# Fitting a minibinder to the helices of a bacterial phasin

An extended, mostly helical surface poses a chemical problem: a binder must cover exposed hydrophobic side chains while accommodating the amides and charges between them. The target here was a bacterial phasin, and the binder had 87 residues. All structures and binding outcomes came from computation, not measurement.

Target sequence: MNARNPMNFFETDFTKVMADFKMPGVDMDNVINSQRRNIDALTQANRLAFEGMQTVMRRQQEVLQTMLAEMQGSMNELMTQSAPEEKVAKQTELLQQNFEKLLENMREMTELMAKSNNECADVLSKRFSESLAELKSQVESLKK

Starting binder: DDDDDDDDDSRAVKIIALYNLQEIGAIADQLVFNLEGADDVEDADARRRGVDDDAARRRRARRRALVRSIRRTVREVVREVMRAIAS

Structure prediction before any mutation:
């Protein structure tokens, strides 16, 4: 058993402890289930964030490998150019193409990162609204 | 004093309500983090391009308003829960 927190040595699942605690007129199952849904939503948001990070990292590695290979090929081509006029024109064209590719890669990374953040926000927004309604109901049962 | 049974039930419900409130706070914090993260990414992109179009500005304004609304809502809920527990 993992004893990372000694003050929780007698720790059972918090939901198990609360499930044994029955109170007339109070819907303990709904309160405990609200807590479970909160944890599930946070877990899902973390999973989505991890998957988004994996996508960004994989794509970044692919783009870097492609750019390095293209830079090596461009260098070899420049070394075989014999006319200075043609070397300058070719070098300028290659720099422009590489810069445009870099800009497109930055846009793609921005889109992937924003997509990941929006996916997490969608999950959390929905649960936030639901949990507020549930807590409000729980609080009103305390008043009565 | 003379209602220990009722006091125990009420105390347990208050403890559980406080736990759920704490988790709602955690959800709100993570939600704000993701919303502000999307804004930061879009701000950085606009700076690199030297262009910040109206649609992007409106999206960021909506997200900032949503963040303020979330923070305000959490403060109000905390206040209401604390009032109910004290009574």

Each step made several replacements in the current lead, initially the starting binder, and was compared with it. Replaced residues always belonged to the binder, and the partners they contacted to the target.

## 1. Asp9Asn/Ile16Val/Leu31His

In the first helix, Asp9 had no steady partner, Ile16 touched target Met28 and Val31, and Leu31 lay against Ala121, Leu124 and Ser125. The variant ranked far worse and was dropped. No reliable pose emerged. A polar imidazole may have suited the largely nonpolar patch at position 31 poorly, although its effect was not isolated.

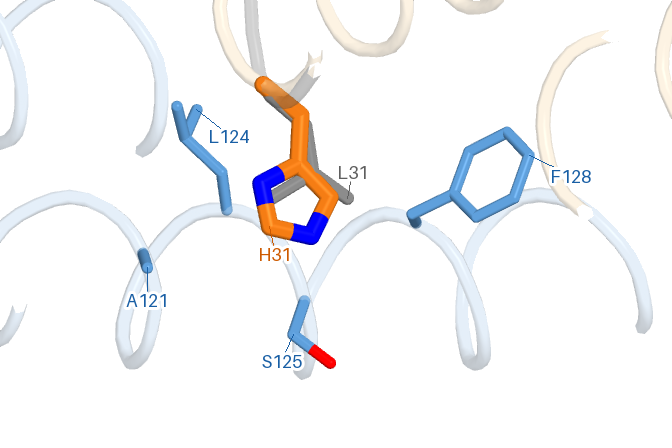
Leu31His near target Ala121, Leu124, Ser125 and Phe128, with the old side chain gray, the new one orange and target residues blue. Throughout, dashed lines are the polar contacts of just the one model drawn; some don't hold up in repeat predictions, and the text doesn't count them.

## 2. Ile24Val/Asn34His/Val77Ile

Ile24 contacted target Phe128, Ser131, Leu132 and Leu135, and Asn34 met Asn117 and Cys120. Val77, in the second helix, touched Leu132. This design was predicted to bind far more tightly and became the current lead.

Val24 gave up Leu132, while the longer Ile77 covered it and reached Leu135 and Lys136. His34 kept its predecessor's partners and added a hydrogen bond to Asn117. That bond and the redistributed hydrophobic bulk may both have helped.

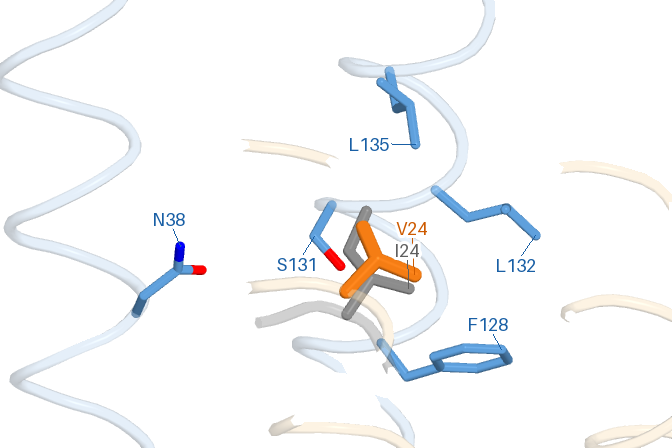
Ile24Val with target Phe128, Ser131, Leu132 and Leu135.

## 3. Gln30Lys/Asp45Glu/Ile70Thr

Gln30 rested on target Leu42, Asp45 on Thr110 and Ile70 on Phe128. The combination scored above the current lead, and all three replacements were carried forward.

Lys30 added Leu124 and a hydrogen bond to Asn46, Glu45 extended to Arg107, and Thr70 retained Phe128. Longer reach plausibly helped, though the credit could not be divided.

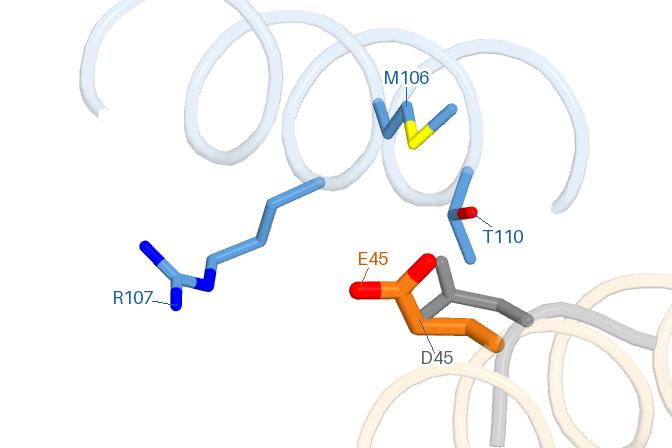
Asp45Glu beside target Met106, Arg107 and Thr110.

## 4. Val13Leu/Glu23Asp/Ala26Ile

Val13 touched target Leu142, Glu23 only grazed Phe10 and Asn38, and Ala26 had no lasting contact. Predicted binding was about the same, so the lead stayed.

Leu13 added Val26, Asp23 hydrogen-bonded to Gln35 and Asn38, and Ile26 met Leu42. Binder Tyr19, however, lost its hold on Gln35, perhaps offsetting these gains.

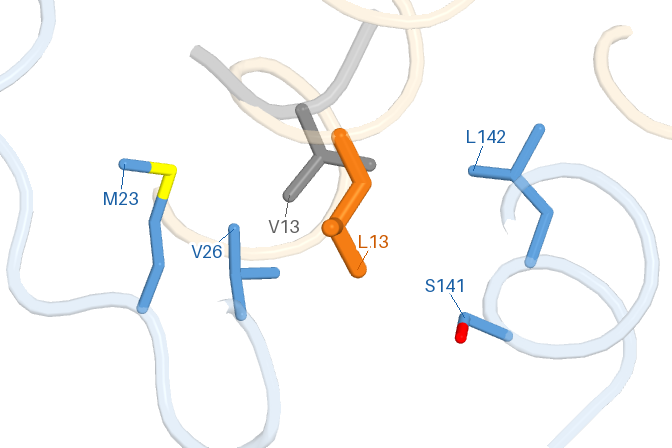
Val13Leu with target Met23, Val26 and Leu142.

## 5. Asp8Pro/Val13Leu/Asn20Lys

Asp8 lay against target Phe21 and Val13 against Leu142, while Asn20 hydrogen-bonded to Gln138. The variant ranked about level with the current lead and was not kept.

Pro8 met Met23, and Leu13 only brushed Gln138 and Leu142. Lys20 bonded to Asn30 and lay along Leu135 and Gln138, apparently trading one polar partner for another.

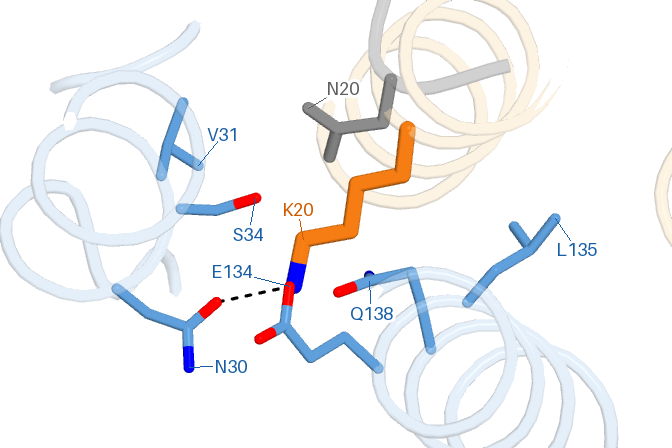
Asn20Lys with target Asn30, Leu135 and Gln138.

## 6. Asp8Ala/Asn20Trp/Leu31Trp

Asp8 touched target Phe21, Asn20 bonded to Gln138, and Leu31 covered Ala121, Leu124 and Ser125. The result was a far poorer predicted binder and was discarded.

It could not be placed with confidence. Either indole may have crowded the interface, and both large losses so far had involved replacing Leu31.

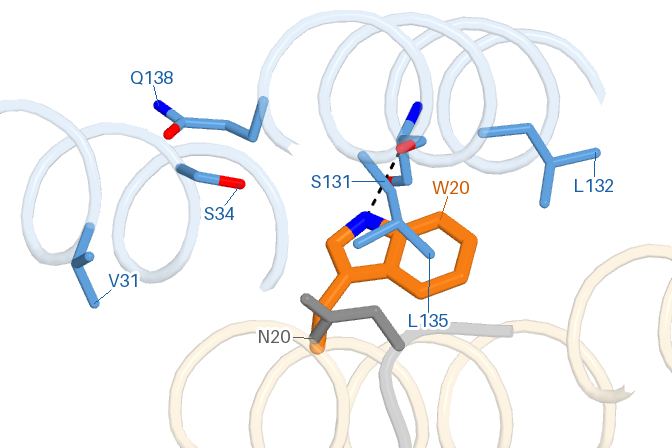
Asn20Trp near target Val31, Leu135 and Gln138.

## 7. Val13Leu/Asn20Lys/Leu66His

Val13 contacted target Leu142 and Asn20 bonded to Gln138; Leu66, in the second helix, had no steady partner. The ranking hardly moved, and the lead was retained.

Leu13 made only light contact, and His66 skimmed Ser125. Lys20 lay on Leu135 and Gln138 without a hydrogen bond, suggesting that a bond from this position was dispensable.

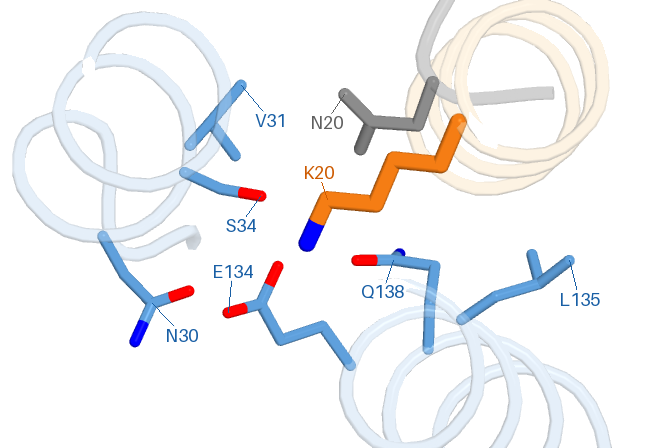
Asn20Lys beside target Leu135 and Gln138.

## 8. Val13Leu/Arg63Ile/Thr73Asp

Val13 sat on target Leu142, Arg63 hydrogen-bonded to Asn118, and Thr73 touched Phe128 and Leu132. This design scored roughly alongside the current lead and was set aside.

Leu13 again sat loosely, and Ile63 lost the bond. Asp73 kept both hydrophobic partners, perhaps because its carboxylate could remain exposed to water.

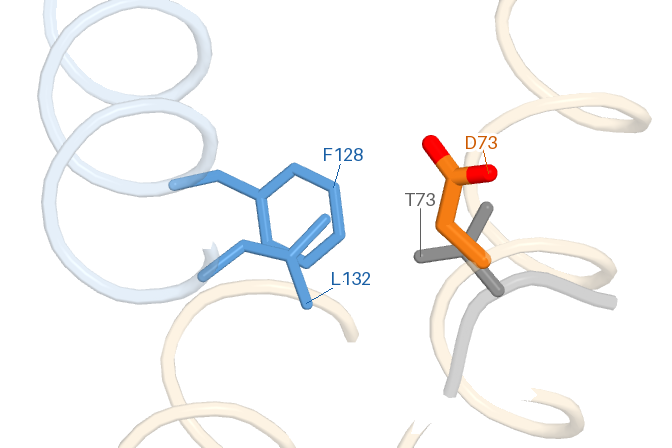
Thr73Asp against target Phe128 and Leu132.

## 9. Ala26Met/Glu42Asp/Glu80Asp

Ala26 lacked a steady partner, and Glu42 touched target Ala114. Glu80 lay on Val139 and formed a salt bridge with Lys143, despite nearby Glu140. The variant was predicted to bind more weakly and was rejected.

Met26 merely grazed Leu42. Asp42 lost Ala114, while Asp80 lost the salt bridge and scarcely reached Val139. Aspartate keeps the charge but is one methylene shorter, so lost reach was a likely cause.

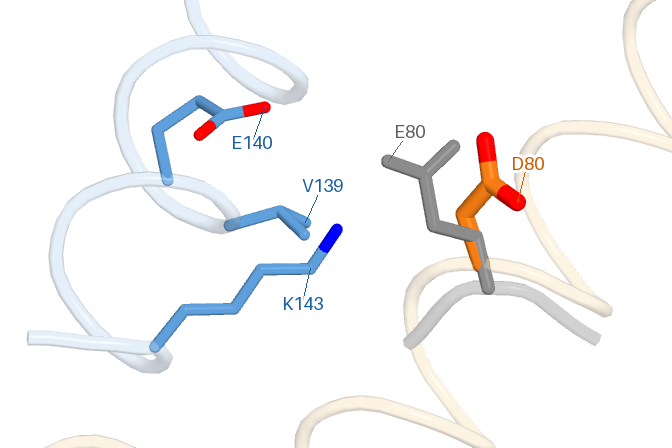
Glu80Asp with target Val139, Glu140 and Lys143.

## 10. Ala12Met/Ala28Ile/His34Leu

Ala12 touched target Phe21 and Met23, and Ala28 faced Phe128. His34 bonded to Asn117 and contacted Cys120 and Ala121. The design scored far below the current lead and went no further.

Its pose was uncertain. Leucine cannot make the histidine's hydrogen bond, and either enlarged alanine might have obstructed a close fit.

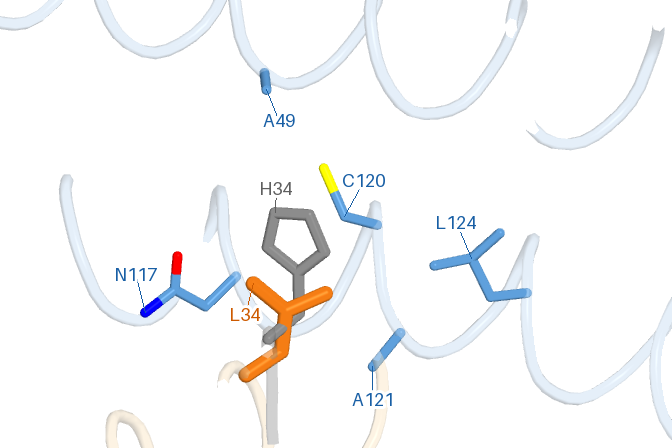
His34Leu near target Asn117, Cys120 and Ala121.

## 11. Tyr19Val/His34Trp/Ala38Tyr

Tyr19 contacted target Phe10 and Phe14 and hydrogen-bonded to Gln35. His34 bonded to Asn117 beside Cys120 and Ala121, while Ala38 skimmed Ala114, Asn117 and Asn118. This combination ranked far worse and was abandoned.

Val19 kept only Phe14. Trp34 reached Ala49 but lost the hydrogen bond, and Tyr38 lay on Met113, Ala114 and Asn117. Binder Leu35 and Val41 each lost a contact, so the new rings may have held the helix away.

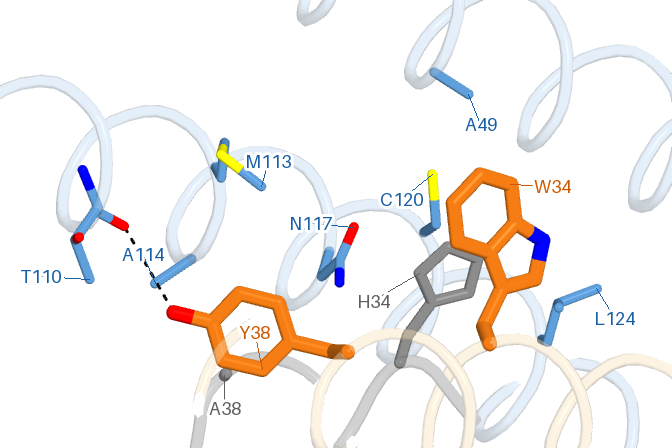
His34Trp and Ala38Tyr with target Ala49, Met113, Ala114, Asn117 and Cys120.

## 12. Ala12Val/Glu23Asp/Lys30Glu

Ala12 met target Phe21 and Met23, and Glu23 brushed Phe10 and Asn38. Lys30 lay across Leu42 and Leu124 and bonded to Asn46. Predicted binding was essentially unchanged, leaving the lead in place.

Val12 lost steady contact, and Asp23 again bonded to Gln35 as binder Tyr19 released it. Glu30 kept both leucines, suggesting that the aliphatic stem mattered more than the charge.

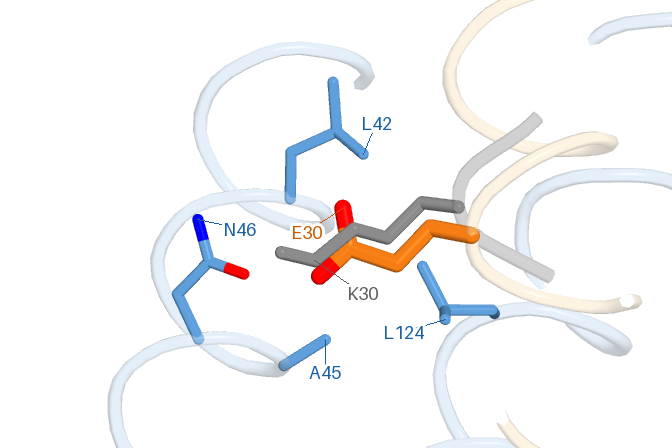
Lys30Glu with target Leu42, Asn46 and Leu124.

## 13. Glu23Pro/Ile27Val/Leu35Thr

Glu23 lightly touched target Phe10 and Asn38, Ile27 contacted Asn38, Leu42 and Phe128, and Leu35 covered Ala121. The variant was predicted to bind far more weakly and was dropped.

No dependable pose was found. Proline lacks the backbone NH that a helix needs and may have distorted it, while the other replacements removed hydrophobic bulk.

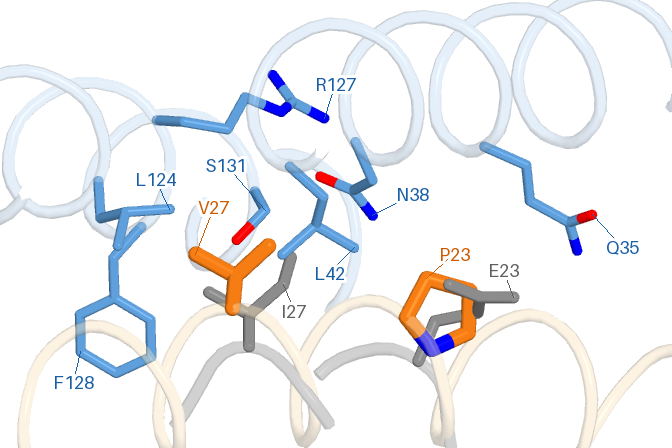
Ile27Val and Glu23Pro near target Gln35, Asn38, Leu42 and Phe128.

## 14. Glu23Gln/Lys30Gln/Ile77Gln

Glu23 grazed target Phe10 and Asn38, Lys30 met Leu42, Leu124 and Asn46, and Ile77 covered Leu132, Leu135 and Lys136. The design ranked about the same and was not adopted.

Gln23 remained peripheral, while Gln30 and Gln77 each kept their leucine partners. Their methylenes probably supplied enough packing.

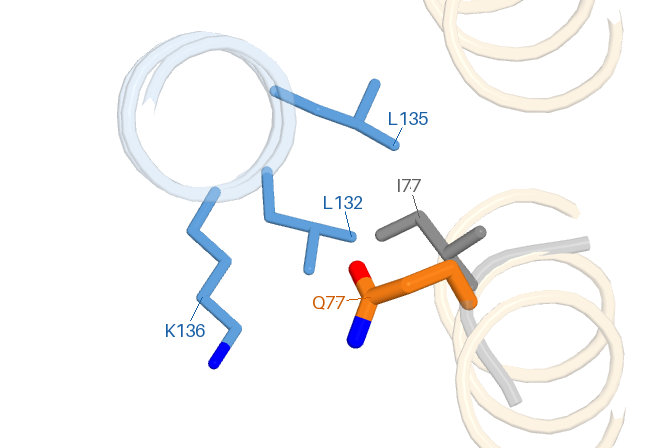
Ile77Gln against target Leu132, Leu135 and Lys136.

## 15. Asp8Met/Glu45Asp/Ile77Leu

Asp8 touched target Phe21, Glu45 reached Arg107 and Thr110, and Ile77 lay on Leu132, Leu135 and Lys136. This was a comparable predicted binder, and the lead stood.

Met8 just reached Met23, Asp45 lost Arg107, and Leu77 lost Leu132. Neither lost contact appeared essential, which weakened the case for Glu45 as the source of the gain in step 3.

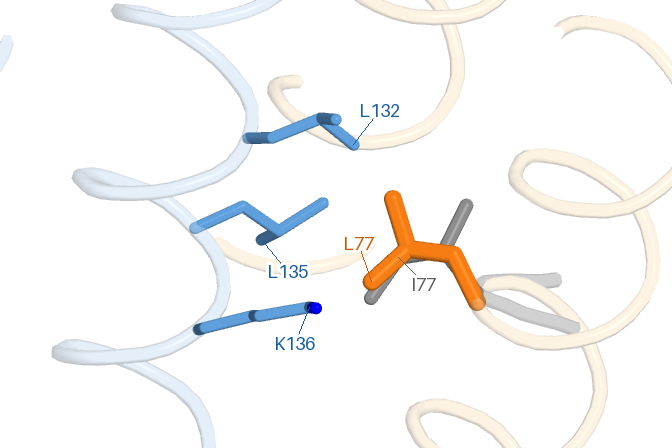
Ile77Leu with target Leu132, Leu135 and Lys136.

## 16. Arg48Met/Thr70Arg/Ala84Arg

Arg48 rested on target Met106, Thr70 on Phe128 and Ala84 on Leu142. The variant scored far below the current lead and was discarded.

Met48 and Arg84 had no steady partners. Arg70 kept Phe128, but binder Thr73 lost it, and binder Arg63 lost its bond to Asn118. Bulky charged groups may have unsettled the second helix, though the loss at position 48 could also have contributed.

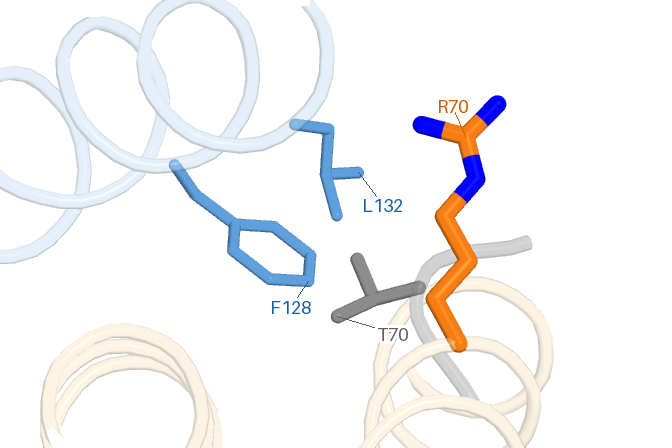
Thr70Arg beside target Phe128 and Leu132.

## What this target wants from a binder

The best design came from step 3 and carried Ile24Val/Gln30Lys/Asn34His/Asp45Glu/Ile70Thr/Val77Ile. It ranked far better than the start, with a confidently predicted interface.

Final binder: DDDDDDDDDSRAVKIIALYNLQEVGAIADKLVFHLEGADDVEDAEARRRGVDDDAARRRRARRRALVRSTRRTVREIVREVMRAIAS

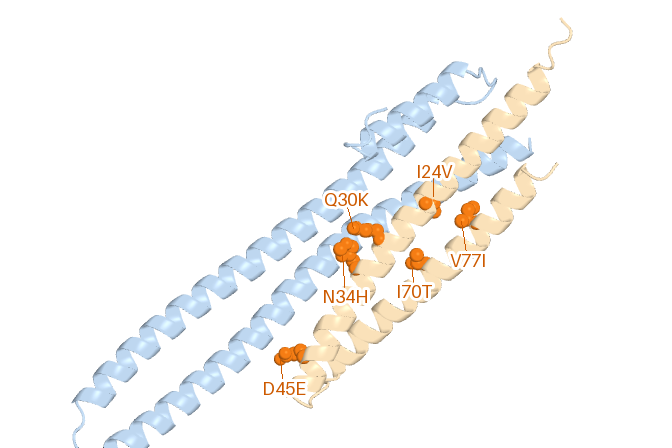
The whole final complex, with the target pale blue, the binder pale orange and side chains that differ from the start as orange spheres.

The predictions favored compact nonpolar side chains along target Ala121, Leu124, Phe128, Leu132 and Leu135, supplied by binder Val24, Ile27, Ala28, Leu31, Leu35, Val74, Ile77 and Val81. Around this core, they favored hydrogen bonds from binder His34 to target Asn117 and from Tyr19 to Gln35, with the tyrosine ring on Phe10 and Phe14. Binder Glu80 appeared to need its full length to reach target Lys143. Positions 30 and 77 accepted varied side chains able to lie on the target's leucines, and positions 8, 13 and 73 were also tolerant.

The predictions disfavored rings at binder position 31, leucine or tryptophan at 34, added bulk at 28 and 38, proline at 23, arginine at 70 and 84, and shortened acids at 42 and 80. Each was tried only alongside other replacements, so these cautions remained inferences.